Replacements in a nanobody directed against a PadR-family protein

The target was a bacterial transcription regulator PadR N-terminal domain-containing protein.

Target sequence: MIPSGENWKTQIRKGYIELCVLLLIRAHTRIYGFDLIEKLSVSELAVKEGTLYPLLSRMTTDGLLSANWEMEAVKGHPRKFYSLTRAGNRALDEMVGEFERMVRTFERLAQAEKGTK

Starting nanobody (VHH), numbered sequentially: QVQLVESGGGLVQAGGSLRLSCAASGFTSSIVESHWYRQAPGKEREWVAAIDGYGGDTHYADSVKGRFTISRDNAKNTVYLQMNSLKPEDTAVYYCNVDAINGRDRLEDYWGQGTQVTVSA

Modelled complex:
């Protein structure tokens, strides 16, 4: 049988989701995990809580994220907010650079496939 | 039906200990955060402690820090509050609160009915 597009899509999404999560956290300075789920959904990168929260926990353990409990006036109790550490910001810059190189390589190969005229 | 049931309250002398339990049932998706609150007679309900649903990270109100410990048993879907070195000012009804993503992918909070803790001088 032909290879499943689902398997390829699953593999490429893993790294891409990590990149997009870090970009969104940096863009918002600090963010609550459920708000991040909503923003990913608006960006057409729907990610279930069962995937996102373990990822956030792992990136916090790895030192890329800082997790802080902050009192929310509306709820009357703290919520756990995430922000990038200095190491997280450096890692994100490296990931963006690598992604941009991959895009350039793809564009070259796609143009060569179409030929020169 | 989602239900939160607190237990473990009672009467204890100052300096004593109690362990509260909050058993959760009927959840179809993940608990994101769990909290304990308390309300003393004539006072507003106040937050006491928090634990996240994934990493086990905890946070405490200054008034209980060092004396109270929140913990979780995911297999039993139960959250605990270990209260040590109790003081008369800890006398209150203690409430369990849970933030969870329900089966409709919405973040909602749920409350138990409360358990009475009375600390005598």
């Amino acid at each position: 049988m032909i290879p499943s597009g689902e398997n390829w899509k699953t593999q490429i999404r893993k790294g891409y989701i990590e990149l997009c999560v870090l970009l969104l956290i940096r863009a918002h300075t600090r963010i609550y995990g459920f708000d991040l789920i909503e923003k990913l959904s608006v960006s057409e990168l729907a990610v279930k809580e069962g995937t996102l929260y373990p990822l956030l926990s792992r990136m916090t353990t790895d030192g890329l994220l800082s997790a802080n409990w902050e009192m929310e006036a509306v709820k009357g109790h703290p919520r756990k907010f995430y922000s990038l550490t200095r190491a997280g910001n450096r890692a994100l810059d490296e990931m963006v650079g690598e992604f941009e190189r991959m895009v350039r390589t793809f564009e070259r190969l796609a143009q060569a496939e179409k030929g020169t005229k | 039906q989602v239900q939160l049931v607190e237990s473990g309250g009672g009467l204890v002398q100052a300096g004593g200990s109690l362990r509260l339990s909050c058993a959760a049932s009927g959840f179809t998706s993940s608990i994101v955060e769990s909290h304990w609150y308390r309300q003393a007679p004539g006072k507003e309900r106040e937050w006491v402690a928090a634990i996240d649903g994934y990493g086990g990270d905890t946070h405490y109100a200054d008034s209980v820090k060092g004396r109270f410990t929140i913990s979780r048993d995911n297999a039993k879907n139960t959250v605990y509050l270990q209260m040590n070195s109790l003081k008369p000012e800890d006398t209150a009804v203690y409430y369990c609160n849970v933030d969870a993503i329900n089966g409709r992918d919405r973040l909602e909070d749920y409350w138990g009915q409360g358990t009475q803790v009375t600390v005598s001088a």

All structures and binding effects described here were computed rather than measured.

1. In silico, Asp57Trp + Leu107Glu sharply lowered affinity relative to the starting nanobody, which remained the working design. Binder Asp57 had formed a hydrogen bond with target Trp69 and a salt bridge with target Lys80, while Leu107 had rested against target Tyr32 and Phe34. The mutant could not be placed reliably, so removing the first charge and introducing another beside aromatic rings were only possible causes.

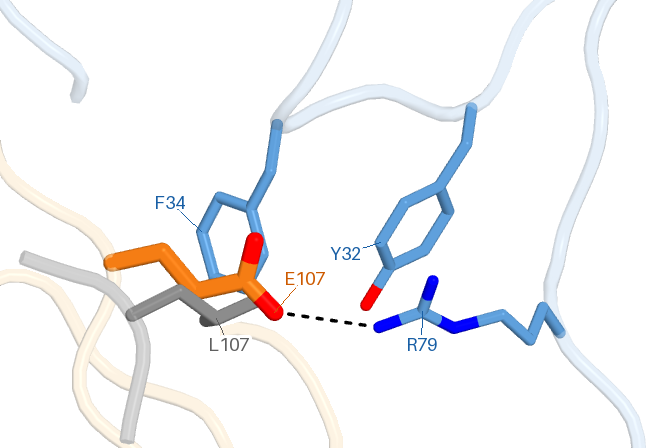
Leu107Glu with target Tyr32, Phe34 and Arg79 (old side chain gray, new orange, target residues blue). Each close-up shows one of several predicted models, with close polar atoms joined by dashes; a bond that most other predictions lack is treated as absent in the text.

2. The predicted effect of Val32Ile + Gly103Arg on binding was positive, and both replacements were carried forward. In CDR1, isoleucine lay against target Tyr53 as valine had, whereas CDR3 position 103 made no persistent contact before or after. The larger hydrophobic side chain may have fitted more snugly, but the contacts did not establish which replacement helped.

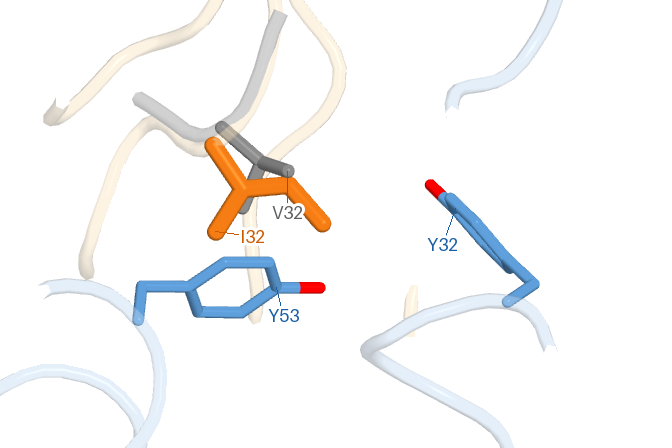
Val32Ile with target Tyr32 and Tyr53.

3. The modelled binding outlook for Ser30Thr + Ala50Ile was negative, and neither was kept. Threonine lost the hydrogen bond that serine had made to target Glu49. Ile50 still met target Trp69, but binder Glu33 and His35 lost hydrogen bonds to the target, possibly because added bulk displaced the interface.

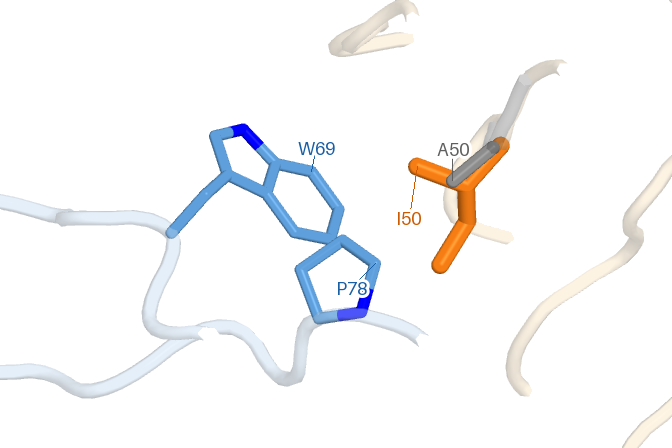
Ala50Ile with target Trp69 and Pro78.

4. The computed binding call for Gly55Asp was a gain, and it entered the working design. Glycine had only grazed target Ser57, whereas aspartate formed a salt bridge with target Lys80, joining CDR2 residues Asp52 and Asp57 around that positive charge. This probably explained the gain, perhaps aided by a new bridge between binder Asp105 and target Lys48.

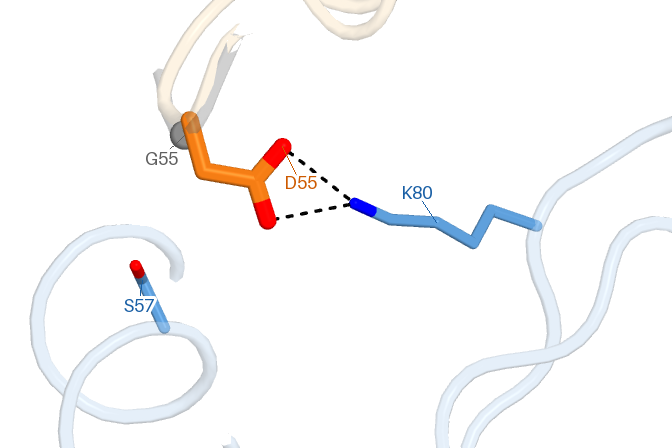
Gly55Asp with target Ser57 and Lys80.

5. In silico, Asp52Glu + Asp109Tyr left affinity about the same and was not adopted. Glu52 touched target Tyr53, Trp69 and Lys80 but lacked the earlier salt bridge to the lysine. Tyr109 traded a salt bridge with target Lys75 for a hydrogen bond to target Arg79. The new contacts may have offset the lost charge pairs.

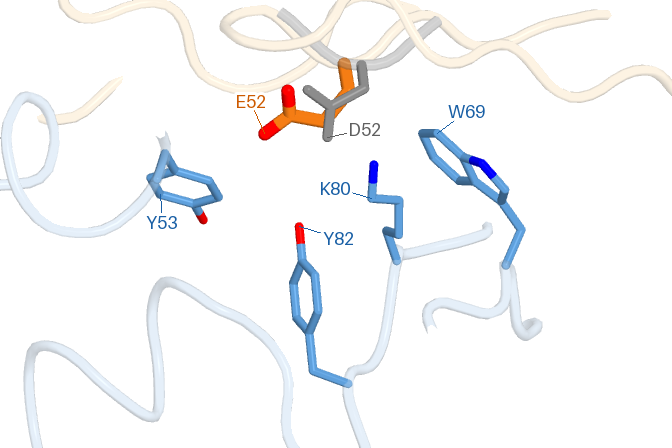
Asp52Glu with target Tyr53, Trp69 and Lys80.

6. The predicted effect of Ala50Trp + Leu107Tyr on binding was strongly negative, and the mutant was discarded. Ala50 had sat against target Trp69, and Leu107 against target Tyr32 and Phe34. No dependable complex emerged, although crowding of these target rings by either larger side chain was plausible.

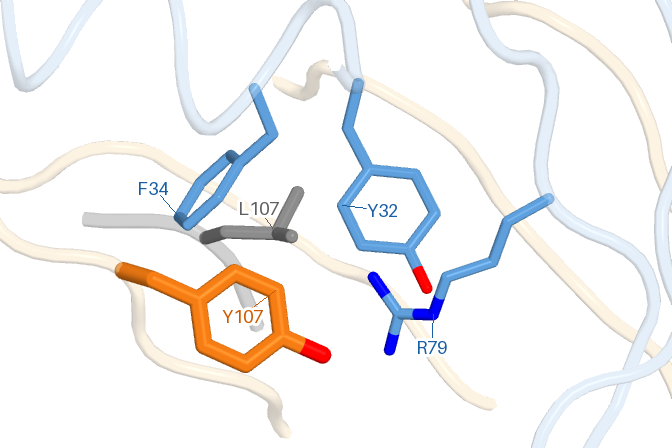
Leu107Tyr with target Tyr32, Phe34 and Arg79.

7. For Thr58Phe, the modelled binding outlook was neutral, and threonine stayed. Both side chains merely brushed target Trp69, suggesting that this CDR2 position offered an aromatic ring little surface to cover.

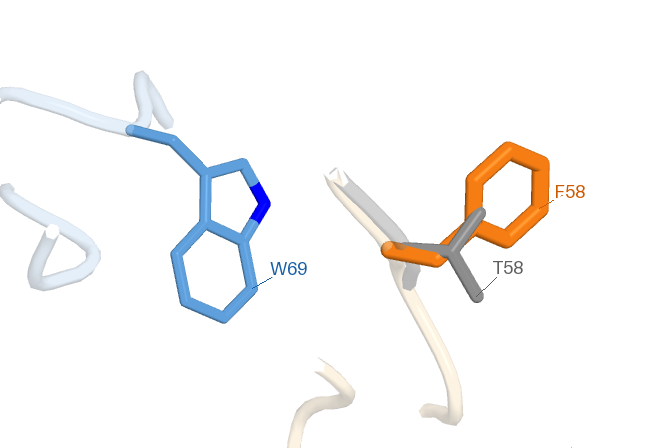
Thr58Phe with target Trp69.

8. The computed binding call for His59Leu + Ile101Trp was a large loss, so neither was retained. Leu59 preserved contact with target Trp69 and Pro78, and Trp101 reached target Ile37 in addition to Phe34 and Glu49. However, binder Ser30 and Ile32 lost contact with target Glu49. The bulky indole may have displaced CDR1, though its effect could not be separated from the loss of histidine.

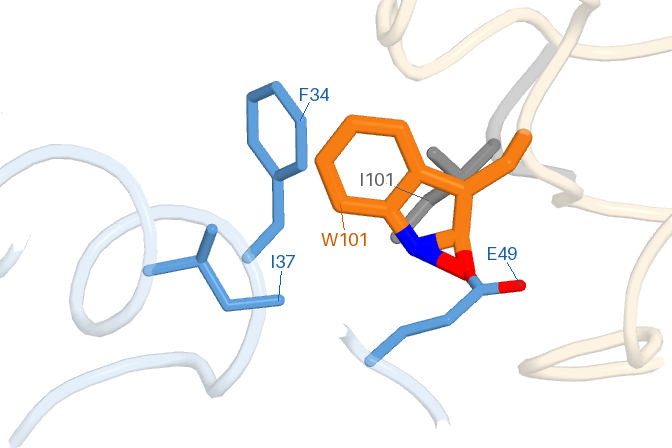
Ile101Trp with target Phe34, Ile37 and Glu49.

9. In silico, His35Tyr + Asp99Glu raised affinity, and both joined the working design. Tyr35 gave up a hydrogen bond to target His77 but still lay against it, while also contacting target Pro78 and hydrogen-bonding to its backbone. Glu99 kept a hydrogen bond to target His77, added one to target Tyr32, and switched its salt bridge from target Lys75 to Arg79. Longer side chains apparently brought new partners within reach. Framework residues Tyr37 and Trp47 of the binder also gained contacts.

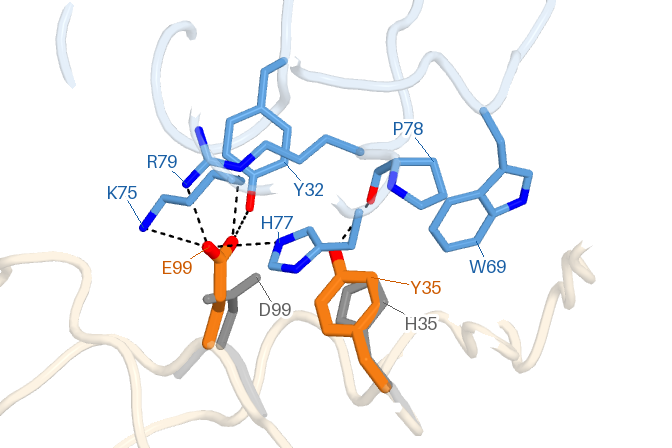
His35Tyr + Asp99Glu with target Tyr32, Lys75, His77, Pro78 and Arg79.

10. The predicted effect of Tyr35His + Asn102Ser on binding was negative, and the working design stood. The restored histidine touched target His77 but no longer engaged Pro78, and the recently gained framework contacts disappeared. Position 102 had no stable target contact in either form, which pointed to the loss of tyrosine as the likelier cause.

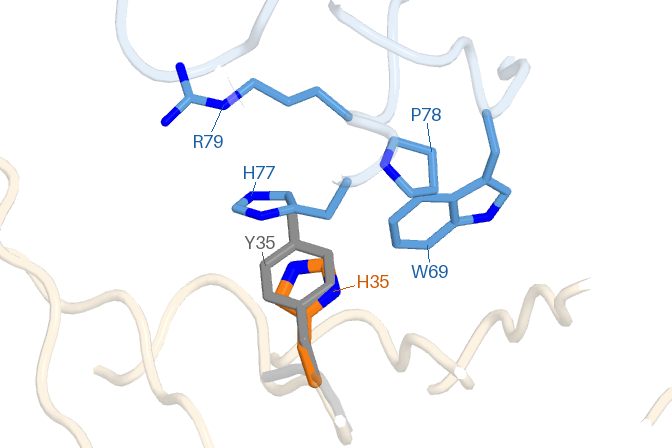
Tyr35His with target His77 and Pro78.

11. The modelled binding outlook for His59Gly was negative, and histidine was kept. Its ring had covered target Trp69 and Pro78, whereas glycine scarcely reached Trp69. A new backbone hydrogen bond from binder Thr58 to target Trp69 apparently failed to compensate for the missing side chain and for lost framework contacts.

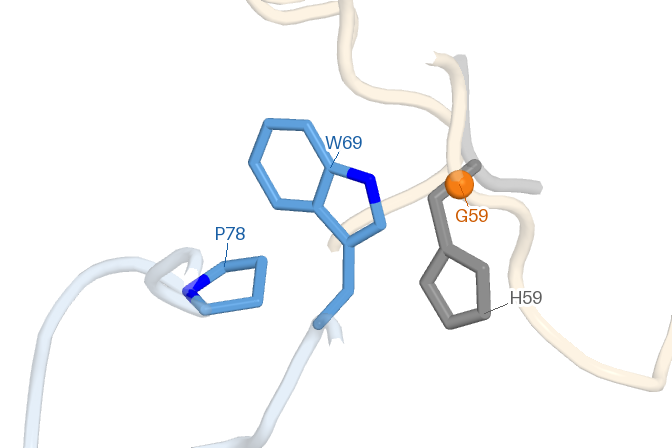
His59Gly with target Trp69 and Pro78.

12. The computed binding call for Asp55Ser + Arg106Ser was essentially no change, and neither was adopted. Ser55 replaced the salt bridge to target Lys80 with a hydrogen bond, suggesting that a neutral polar partner could serve there. Position 106 made only glancing contact with target Phe34 in either form.

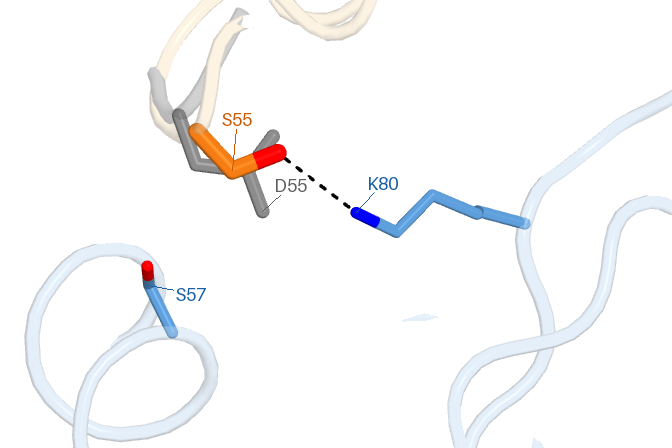
Asp55Ser with target Ser57 and Lys80.

13. In silico, Ala50Trp + Ile101Asn greatly lowered affinity and was rejected. No reliable binding geometry was obtained. Tryptophan may again have crowded target Trp69, while asparagine removed the hydrophobic side chain that had lain against target Phe34 and Glu49. Either could have contributed.

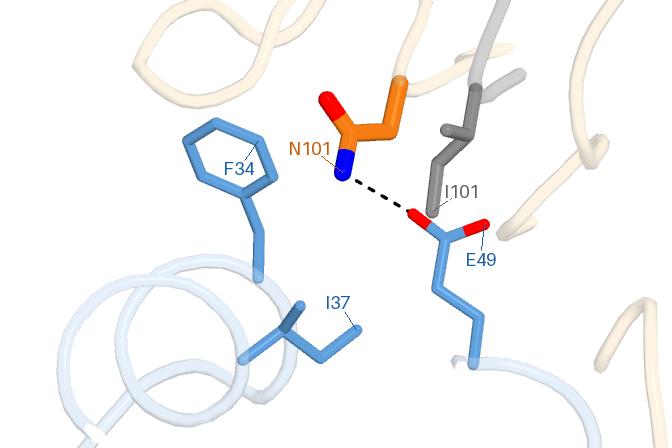
Ile101Asn with target Phe34, Ile37 and Glu49.

14. The predicted effect of Asp52Trp + His59Trp on binding was strongly negative, and both were dropped. Trp52 added contact with target Tyr53 but forfeited the salt bridge to target Lys80, while Trp59 met target Trp69 and Pro78 as histidine had. Lost polarity beside the lysine, or the bulk of the paired indoles, may have outweighed the extra packing.

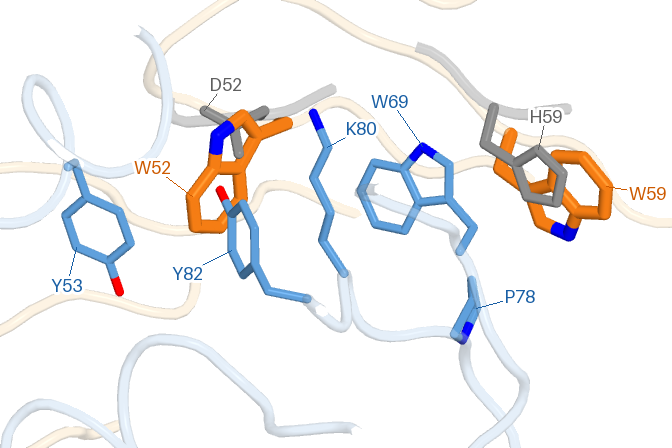
Asp52Trp + His59Trp with target Tyr53, Trp69, Pro78 and Lys80.

15. For Asp52Ile, the modelled binding outlook was strongly negative, and aspartate stayed. Isoleucine retained contact with target Trp69 but lost Lys80, and binder Tyr35 lost its hold on target Pro78. This single replacement showed the sensitivity of position 52, where a branched, nonpolar side chain was probably a poor neighbor for the lysine.

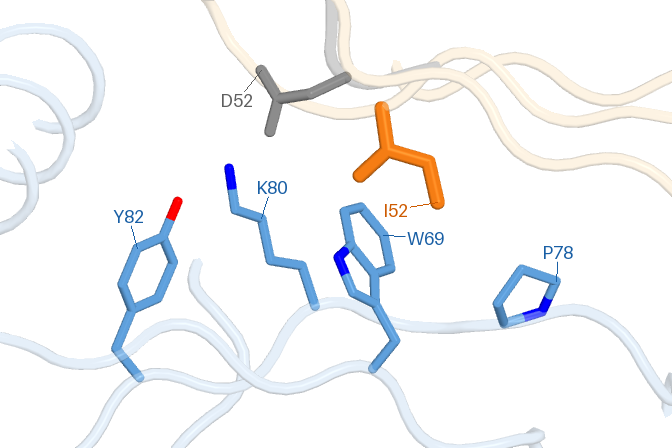
Asp52Ile with target Trp69, Pro78 and Lys80.

16. The computed binding call for Ser30Phe + Thr58Ser was no appreciable change, and the mutant was set aside. Phe30 kept contact with target Glu49 and added Tyr53, while position 58 remained marginal to target Trp69. Gains in CDR1 may have been balanced by losses elsewhere, including the hydrogen bond from binder Glu99 to target His77.

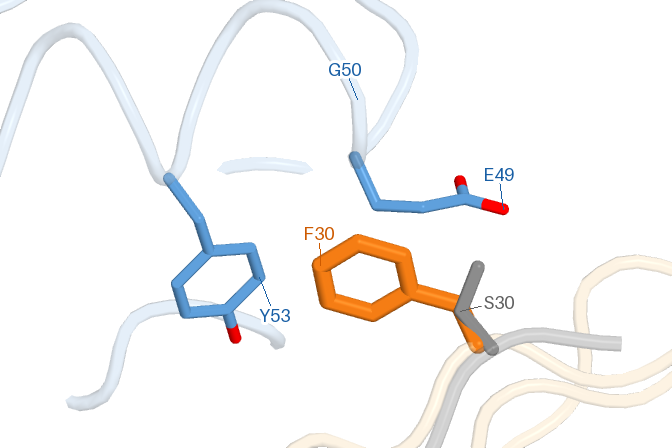
Ser30Phe with target Glu49, Gly50 and Tyr53.

17. In silico, Asp52Asn + Ile101Val hardly altered affinity and was not carried forward. Asn52 stayed against target Trp69 and Lys80 without a salt bridge, and Val101 preserved contact with target Phe34 and Glu49. Taken with the glutamate, tryptophan and isoleucine mutants, this suggested that polarity mattered more than charge at position 52.

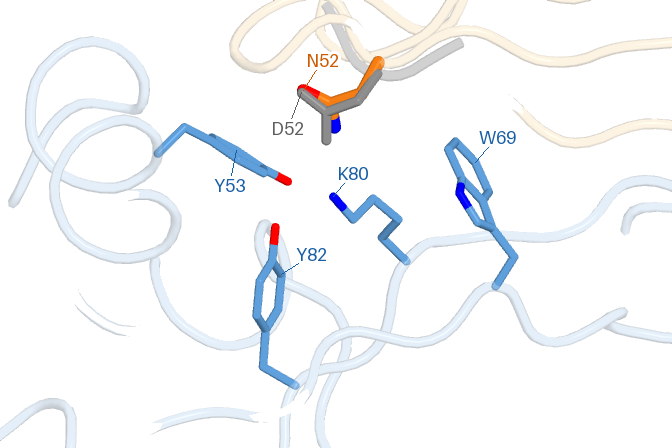
Asp52Asn with target Trp69 and Lys80.

18. The predicted effect of Leu107Tyr + Asp109Gln on binding was strongly negative, and neither was kept. Tyr107 retained target Phe34 and hydrogen-bonded to target Arg79, but lost contact with target Tyr32. Position 109 only skimmed target Lys75 and His77 before and after. Disturbed packing at position 107 seemed the likelier cause, although removal of the acidic charge could also have mattered.

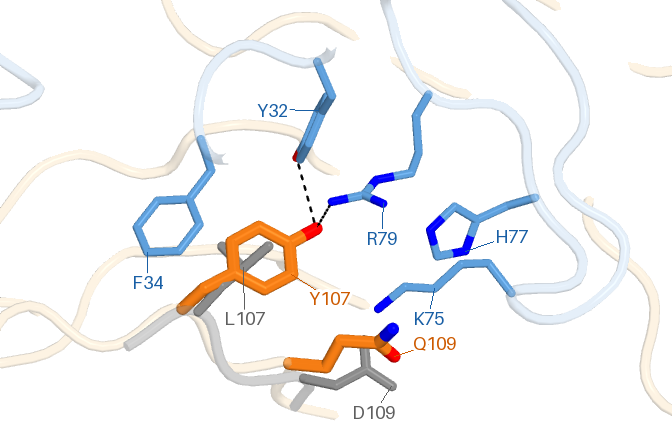
Leu107Tyr + Asp109Gln with target Tyr32, Phe34, Lys75, His77 and Arg79.

The best design overall carried Val32Ile + His35Tyr + Gly55Asp + Asp99Glu + Gly103Arg. Its predicted binding was far better than that of the starting nanobody, and its interface was modelled with confidence.

Final sequence: QVQLVESGGGLVQAGGSLRLSCAASGFTSSIIESYWYRQAPGKEREWVAAIDGYDGDTHYADSVKGRFTISRDNAKNTVYLQMNSLKPEDTAVYYCNVEAINRRDRLEDYWGQGTQVTVSA

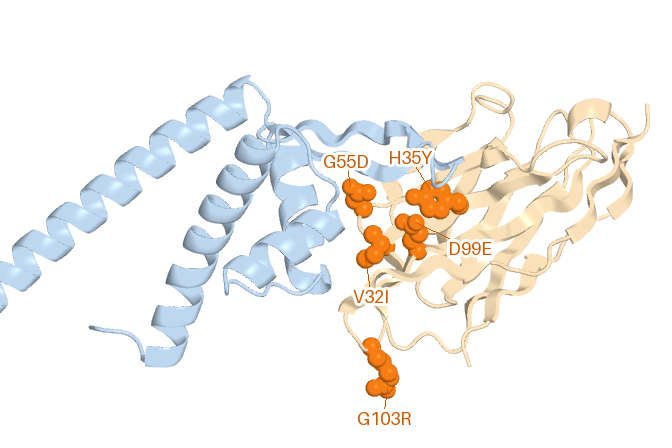
The final complex, with the target in pale blue, the binder in pale orange and side chains that differ from the start as orange spheres.

The predictions favored a binder that surrounded target Lys80 with acidic or polar side chains at positions 52, 55 and 57, and met target Trp69 with a small Ala50 and the ring of His59. Along target residues 75 to 79, they favored the reach of binder Tyr35 and Glu99, supported by framework Tyr37 and Trp47. Medium-sized aliphatic residues suited the remaining aromatic surfaces: binder Ile32 at target Tyr53, isoleucine or valine at position 101 beside target Phe34, and Leu107 at target Tyr32 and Phe34. Binder position 58 tolerated change. The clearest choices to avoid were isoleucine at 52 and glycine at 59. On the evidence of paired replacements only, the predictions also disfavored bulk at 50, tryptophan at 52, leucine or tryptophan at 59, tryptophan or asparagine at 101, and glutamate or tyrosine at 107.